Fitting a nanobody around a phenylalanine

A phenylalanine sits at the end of a helix in formate dehydrogenase subunit delta from Sporichthya, between a methionine and a tryptophan. This greasy patch, with glutamines nearby, is the target site for a 123-residue nanobody. Every structure and binding outcome here comes from computation, with nothing measured in the lab.

Target sequence: MNTKPPPRPAVKQAMAIAAQYKDKPGDKAAMMVAAQIRMFWDPHMQKLLRDGIAAGEVDDPVILKAVDLI

Starting nanobody: QVQLVESGGGLVQAGGSLRLSCAASGALSSHTVITWFRQAPGKEREFVAAVRLESGLTTYLPSVKGRFTISRDNAKNTVYLQMSSLKPEDTAVYYCGGQEIGVNRNFENFDYWGQGTQVTVSS

In silico complex, binder last:
């Protein structure tokens, strides 16, 4: 019945990372999300996250900023 | 399971330098990220720096970037944190942790923390 598919796994994982920093100022949260992706994700998973953003799967400004900081 | 042991802490005057060691009990996979954290009394644990062993890729807390440098000696399974231009706010217990790369991994999910090594920076 839903008209939008669930977020792809790379987007879901980025959302889980961002949730760890929900109590931090947005710029610090974005920096930590970017650092985790930079250090733990391979380039293919990073591309899948960017594809999900381009497909409109992400509203969270912390994730949108983090992608620019990787 | 590999164990990590921190050492090299001590008392140093502001502006001074220390080198911390993170020694592994056995061989580390090249797919390991080694992370330094610190915690001062009454404060939350704070990410300091990390290195991805395969590539040497590093990232640093902005307040320590340019003052702290990660290096490693693969023959000794040891990662170092060279700290210079130390400030009183760097006073903390420093811990290292290791985890293999993966999309569901993160700096906060290590299975253990050692006893740490105390760094005290006096004015």
């Amino acid at each position: 019945m839903n008209t939008k598919p669930p977020p792809r796994p790379a987007v879901k994982q980025a959302m889980a990372i961002a949730a760890q920093y929900k109590d931090k100022p947005g710029d610090k949260a974005a920096m930590m999300v970017a650092a985790q992706i930079r250090m733990f994700w391979d380039p293919h998973m990073q591309k899948l996250l960017r594809d999900g953003i381009a497909a409109g799967e992400v509203d969270d400004p912390v994730i949108l900023k983090a992608v620019d900081l990787i | 399971q590999v164990q990590l042991v921190e050492s090299g802490g001590g008392l140093v005057q502001a502006g001074g330098s220390l080198r911390l060691s993170c020694a592994a009990s056995g061989a580390l996979s090249s797919h390991t990220v080694i992370t330094w954290f610190r915690q001062a009394p009454g404060k939350e644990r704070e990410f300091v720096a990390a290195v991805r062993l395969e590539s040497g890729l590093t990232t640093y807390l902005p307040s320590v970037k340019g003052r702290f440098t990660i290096s490693r000696d693969n023959a000794k399974n040891t990662v170092y944190l060279q700290m210079s231009s130390l400030k009183p706010e760097d006073t903390a217990v420093y811990y290292c942790g290791g985890q293999e790369i993966g999309v569901n991994r993160n700096f906060e999910n290590f299975d253990y923390w050692g006893q740490g090594t105390q760094v005290t920076v006096s004015s």

Numbering runs sequentially along each chain, without an antibody numbering scheme. That phenylalanine is the target's F40, and the nanobody approaches it with CDR1 and CDR3, while CDR2 lies against the target's R38 and M39. All substitutions are in the nanobody, and each variant is built on and compared with the best design so far.

Is binding lost with N106S? Prediction: no, it's gained. In CDR3, asparagine rests against the target's Q36, whereas serine hydrogen-bonds to both Q20 and Q36. The shorter side chain seems to place its polar group where these glutamines can use it. N106S is carried forward.

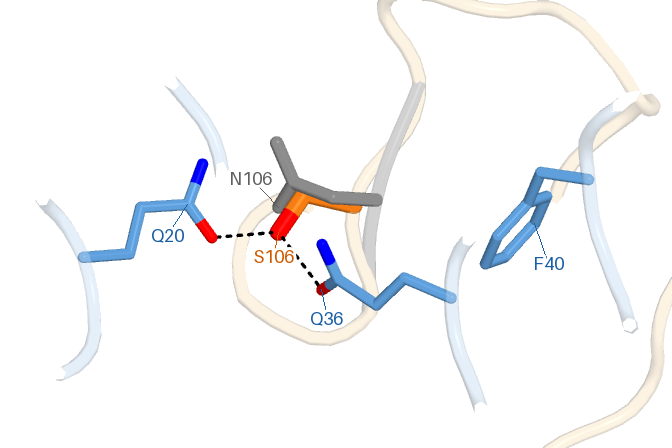
N106S beside the target's Q20, Q36 and F40, with the old side chain gray, the new one orange and target residues blue. In every panel, a dashed line is a polar contact in that particular model; only those that persist from model to model count as bonds in the text.

True or false: F107Y would boost the nanobody's affinity. Prediction: false; affinity drops sharply. CDR3's F107 nestles among the target's M32, A35, Q36, M39 and F40, and its backbone hydrogen-bonds to Q36. Tyrosine leaves the complex without a reliable pose, perhaps because this largely nonpolar pocket has no room or partner for a hydroxyl. F107 stays.

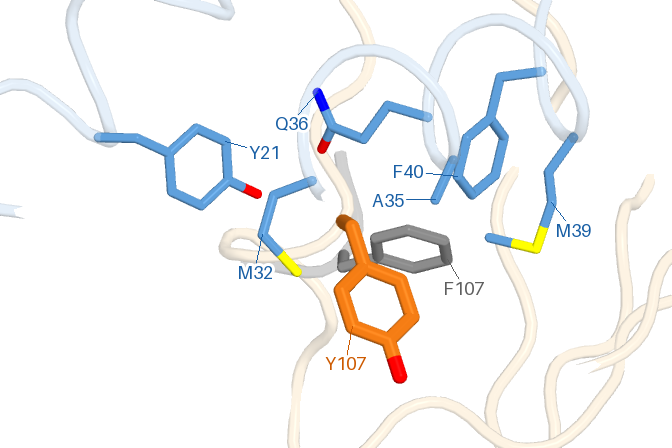
F107Y with the target's Y21, M32, A35, Q36, M39 and F40.

Will T59L+V103W+F107N let the nanobody engage the target more strongly? Prediction: no, less strongly. T59 in CDR2 lies against the target's M39, while V103 in CDR3 touches W41 and M45 and makes backbone hydrogen bonds to Q13 and W41. The variant has no dependable placement and is dropped. Trading F107's ring for a polar amide is a plausible cause, but the three changes can't be separated.

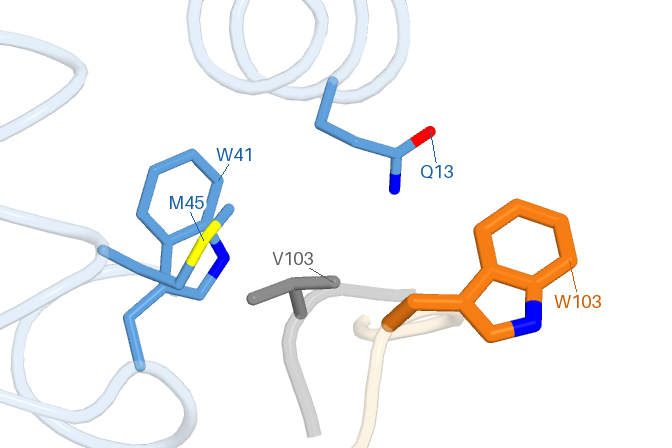
V103W, laid onto the earlier design's pose, near the target's Q13, W41 and M45.

Hypothetically, would V33I+V103T+S106T make binding worse or better? Prediction: worse. I33 in CDR1 keeps valine's contacts with the target's M39 and F40. T103 has no lasting contact, and T106 leans on the target's I17, Q20 and Q36 without serine's hydrogen bonds. Either CDR3 loss could explain the decline, and none of the three is kept.

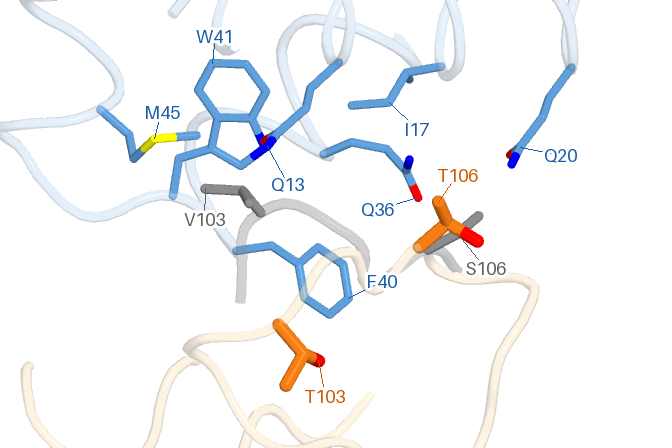
S106T and V103T with the target's Q13, I17, Q20, Q36, F40, W41 and M45.

Suppose V33G were present. Would the nanobody become a poorer binder? Prediction: yes, a much poorer one. V33 presses against the target's M39 and F40, and with glycine no convincing pose emerges. Removing the side chain probably leaves a gap beside these hydrophobic residues and may loosen CDR1. Valine remains.

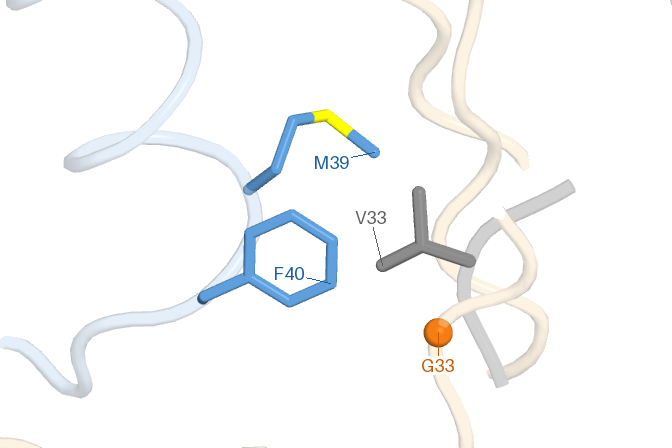
V33G beside the target's M39 and F40.

Does V51Y+R52M+V103S cost binding? Prediction: yes, binding declines. In CDR2, V51 only grazes the target's M39, and R52 brushes R38, M39 and W41. The variant adds bulk, removes a charge and gives up V103's nonpolar side chain all at once. Its pose is uncertain, so the contacts can't identify a culprit, and it is set aside.

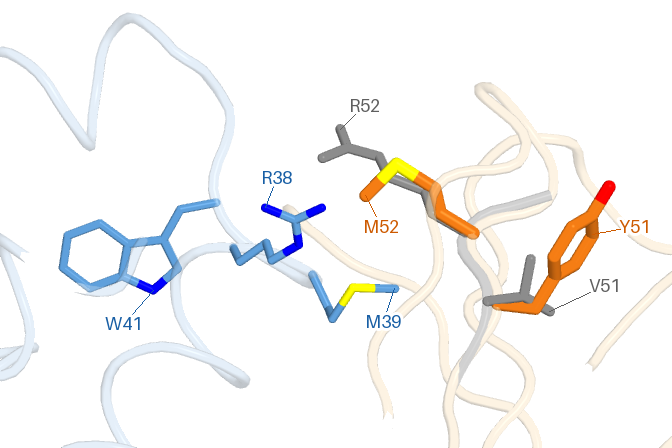
R52M and V51Y, laid onto the earlier design's pose, near the target's R38, M39 and W41.

True or false: V103K would raise affinity. Prediction: false; affinity goes down, and the nanobody has no well-defined position. A long, charged lysine is probably a poor replacement for a compact hydrophobe against the target's W41 and M45. The best design so far keeps valine.

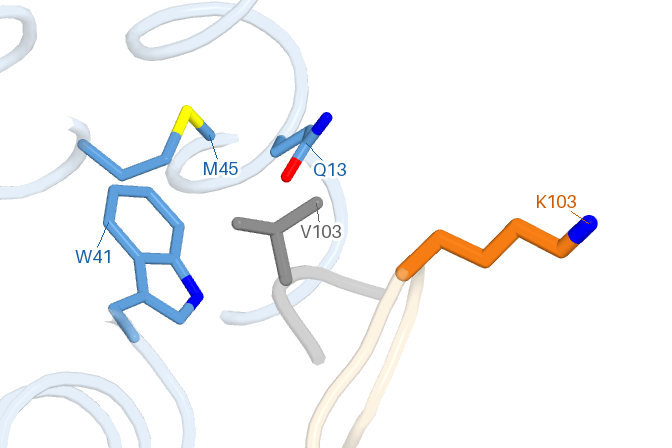
V103K with the target's Q13, W41 and M45.

Will R52K+T58Y+V103Y strengthen the interaction? Prediction: no, it weakens. T58 in CDR2 makes a backbone hydrogen bond to the target's R38, and R52 lies lightly on the same stretch. Lysine preserves the charge, but tyrosines at 58 and 103 could crowd their surroundings. Without a trustworthy pose that remains a guess, and the variant is discarded.

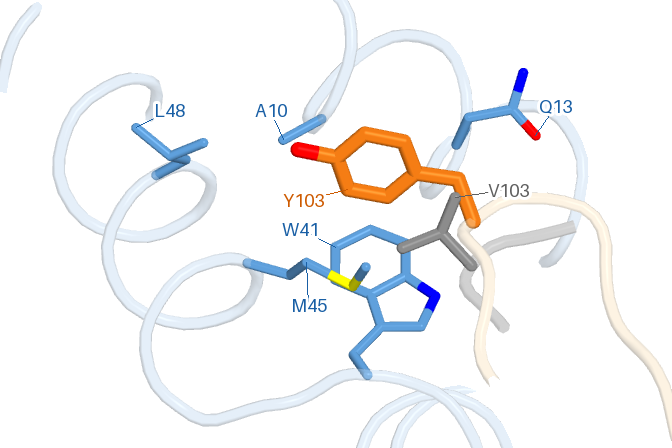
V103Y with the target's A10, Q13, W41, M45 and L48.

Would S106D make this nanobody worse at binding, or better? Prediction: worse, with no reliable pose. Serine's hydroxyl can both donate and accept hydrogen bonds with the target's Q20 and Q36. Aspartate normally only accepts them, and its charge may be costly to shield from water. Serine stays.

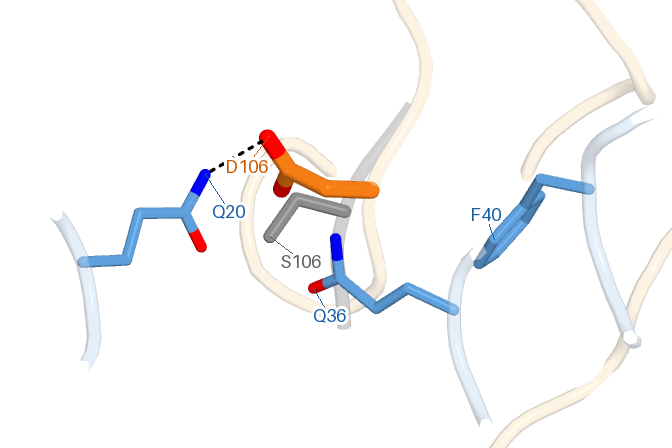
S106D near the target's Q20, Q36 and F40.

Suppose the nanobody carried V51I+G102F+F107L. Would it be a poorer binder? Prediction: yes, far poorer. Beyond enlarging the lightly engaged V51, this puts a ring on CDR3's G102, which pairs backbone to backbone with the target's F40, and removes the ring from F107's pocket. Either CDR3 change could be responsible, but no credible pose is available to check. All three are dropped.

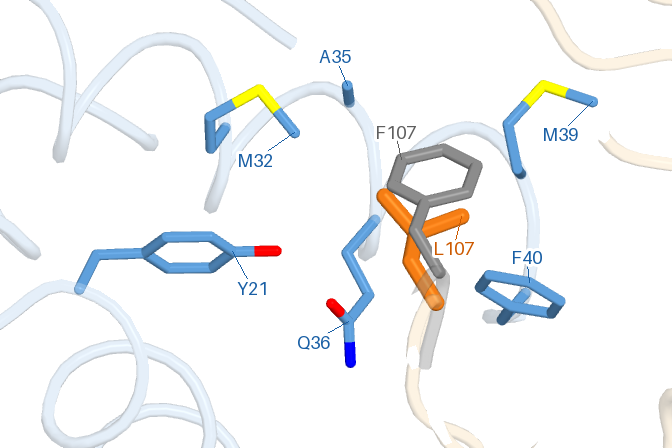
F107L with the target's Y21, M32, A35, Q36, M39 and F40.

Is binding lost with V103P+R105A? Prediction: no, it improves. P103 keeps a backbone hydrogen bond to the target's Q13 and still rests on W41, though the bond to W41 and the M45 contact drop out. A105, also in CDR3, touches the target's F40 as arginine did. The contacts don't explain the gain. Proline may stiffen the loop, or shedding a flexible, charged arginine may help. Both are carried forward.

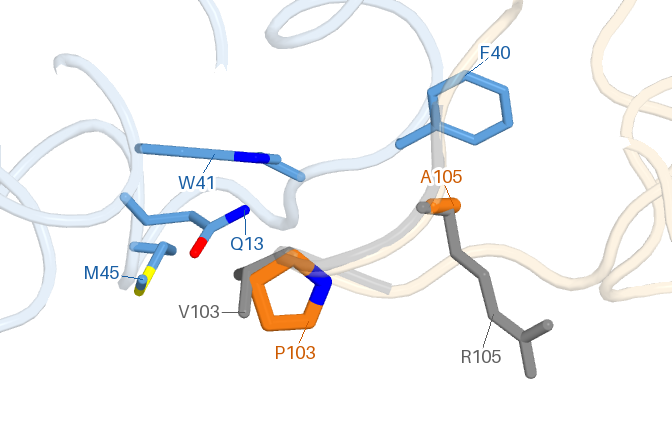
V103P and R105A with the target's Q13, F40, W41 and M45.

True or false: N104S would boost affinity. Prediction: false; affinity stays about level. Asparagine and serine alike only skim the target's Q13, so this CDR3 side chain seems to contribute little. N104 is retained.

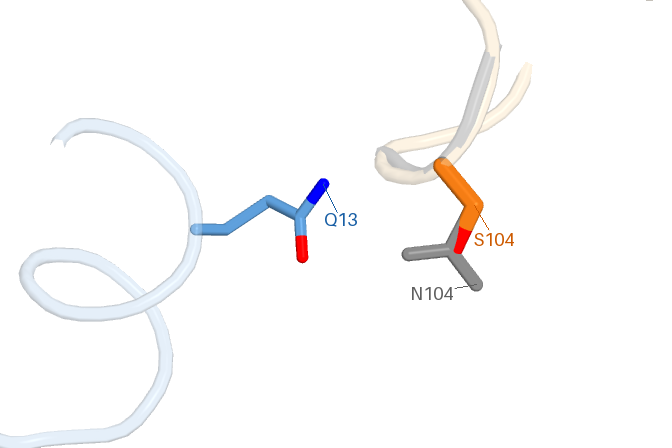
N104S beside the target's Q13.

Will I101M let the nanobody engage the target more strongly? Prediction: yes, more strongly. In the best design so far, CDR3's I101 makes only glancing contact with the target's M39 and F40, whereas methionine settles against F40. Its longer, unbranched side chain probably reaches the ring more easily. I101M is adopted.

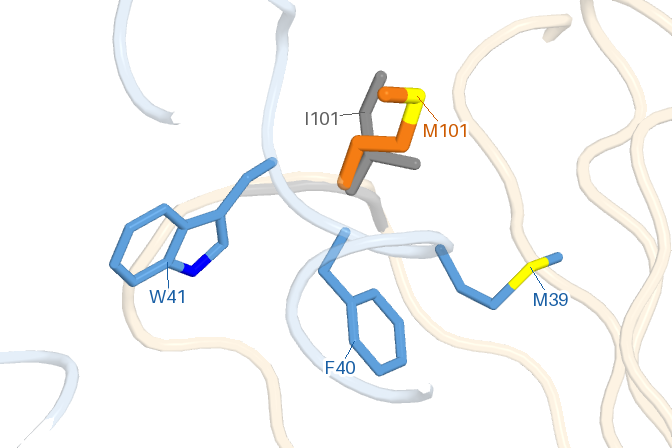
I101M with the target's M39, F40 and W41.

Hypothetically, would T58I+G102V+N104H make binding worse or better? Prediction: much worse. I58 loses the backbone hydrogen bond to the target's R38, and V102 loses the one to F40, leaving faint contacts at both. H104 skims the target's Q13 as before. A branched side chain may deny position 102 a backbone shape that glycine allows, though that change isn't tested alone. The variant is not kept.

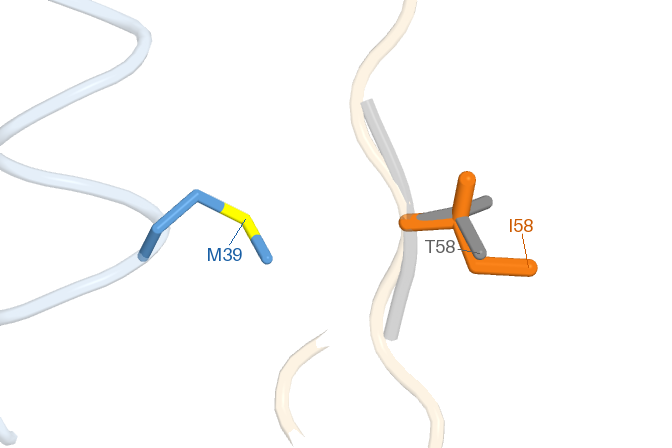
T58I with the target's M39.

Suppose L57S were present. Would binding be poorer? Prediction: yes, poorer. CDR2's L57 lies across the target's R38 and M39, while serine hardly reaches M39. Leucine probably earns its place by covering the methionine and the nonpolar stem of the arginine, and it stays.

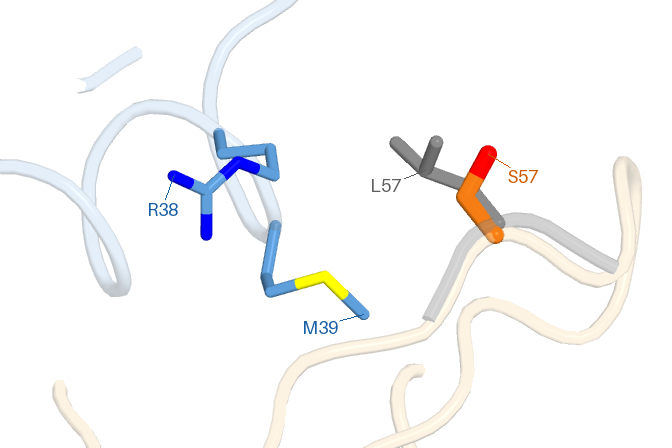
L57S beside the target's R38 and M39.

Is binding lost with V33F? Prediction: yes, it declines steeply, with no settled pose. Phenylalanine is hydrophobic like valine, but the space against the target's M39 and F40 is probably too tight for a ring. Together with the glycine result, this suggests that size matters in both directions. V33 is retained.

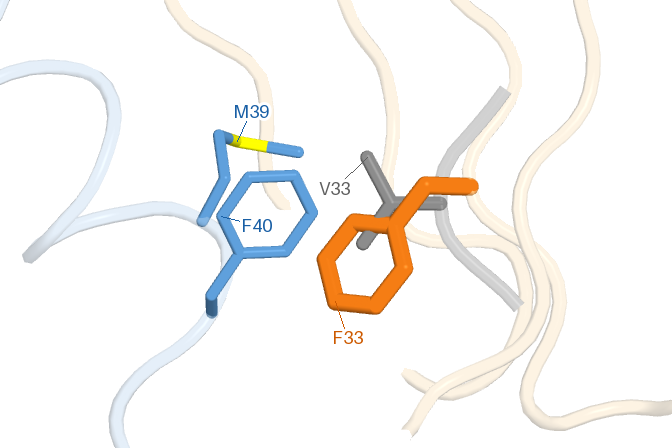
V33F beside the target's M39 and F40.

True or false: S106A would increase affinity. Prediction: false; affinity falls. Without the hydroxyl, the hydrogen bonds to the target's Q20 and Q36 give way to slight contacts with those residues and F40. The nanobody's E108 also stops resting on the target's Y21. Being small is apparently not enough at 106, so serine stays.

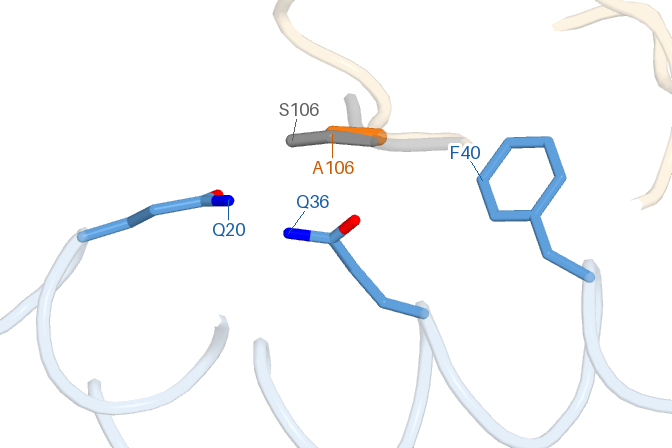
S106A near the target's Q20, Q36 and F40.

Will Q99A+E108L+F110L let the nanobody engage more strongly? Prediction: yes, more strongly. All three lie in CDR3. A99 keeps glutamine's contact with the target's F40. L108 gives up glutamate's hydrogen bond to Y21 but lies against both Q20 and Y21, and L110 brushes F40 where phenylalanine had no consistent contact. The nanobody's A105 also gains a backbone hydrogen bond to the target's Q36. The loop may be seating more snugly, though no single substitution can take the credit. All three are kept.

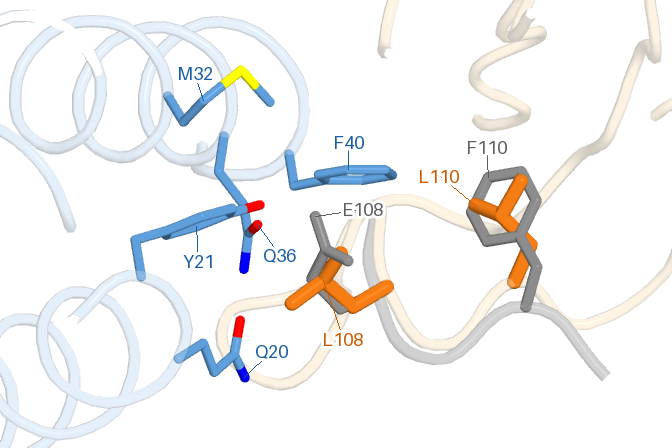
E108L and F110L with the target's Q20, Y21, M32, Q36 and F40.

The best design overall is Q99A+I101M+V103P+R105A+N106S+E108L+F110L, with every change in CDR3. It is predicted to bind far better than the start, and its interface is modelled with confidence.

Final nanobody: QVQLVESGGGLVQAGGSLRLSCAASGALSSHTVITWFRQAPGKEREFVAAVRLESGLTTYLPSVKGRFTISRDNAKNTVYLQMSSLKPEDTAVYYCGGAEMGPNASFLNLDYWGQGTQVTVSS

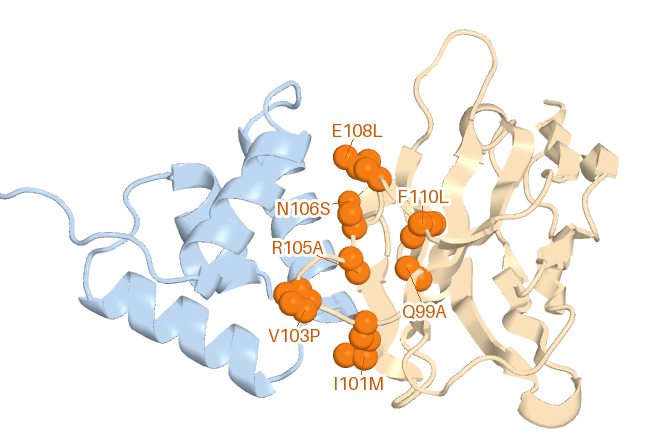
The whole final complex, with the target pale blue, the nanobody pale orange and side chains that differ from the start as orange spheres.

The predictions favor a close-fitting, nonpolar surround for the target's M39 and F40. That means phenylalanine at nanobody position 107, valine at 33, leucine at 57 and methionine at 101. The alanines at 99 and 105, proline at 103 and leucines at 108 and 110 belong to the best design too, but are supported only in combination.

Polar contacts hold this patch in place in the final model. The nanobody's S106 hydrogen-bonds to the target's Q20, while the backbones of T58, G102, P103 and A105 bond to R38, F40, Q13 and W41, and Q36, respectively. Nanobody R52 bonds to the target's backbone at R38, M39 and W41. From the framework, E44 forms a salt bridge with the target's K24, and F47 and P62 rest on M32 and M31, though no variant tests these.

The predictions argue against glycine or phenylalanine at 33, tyrosine at 107, serine at 57, lysine at 103, and aspartate or alanine at 106. Less directly, they also favor leaving G102 without a side chain, so that its backbone can meet the target's F40.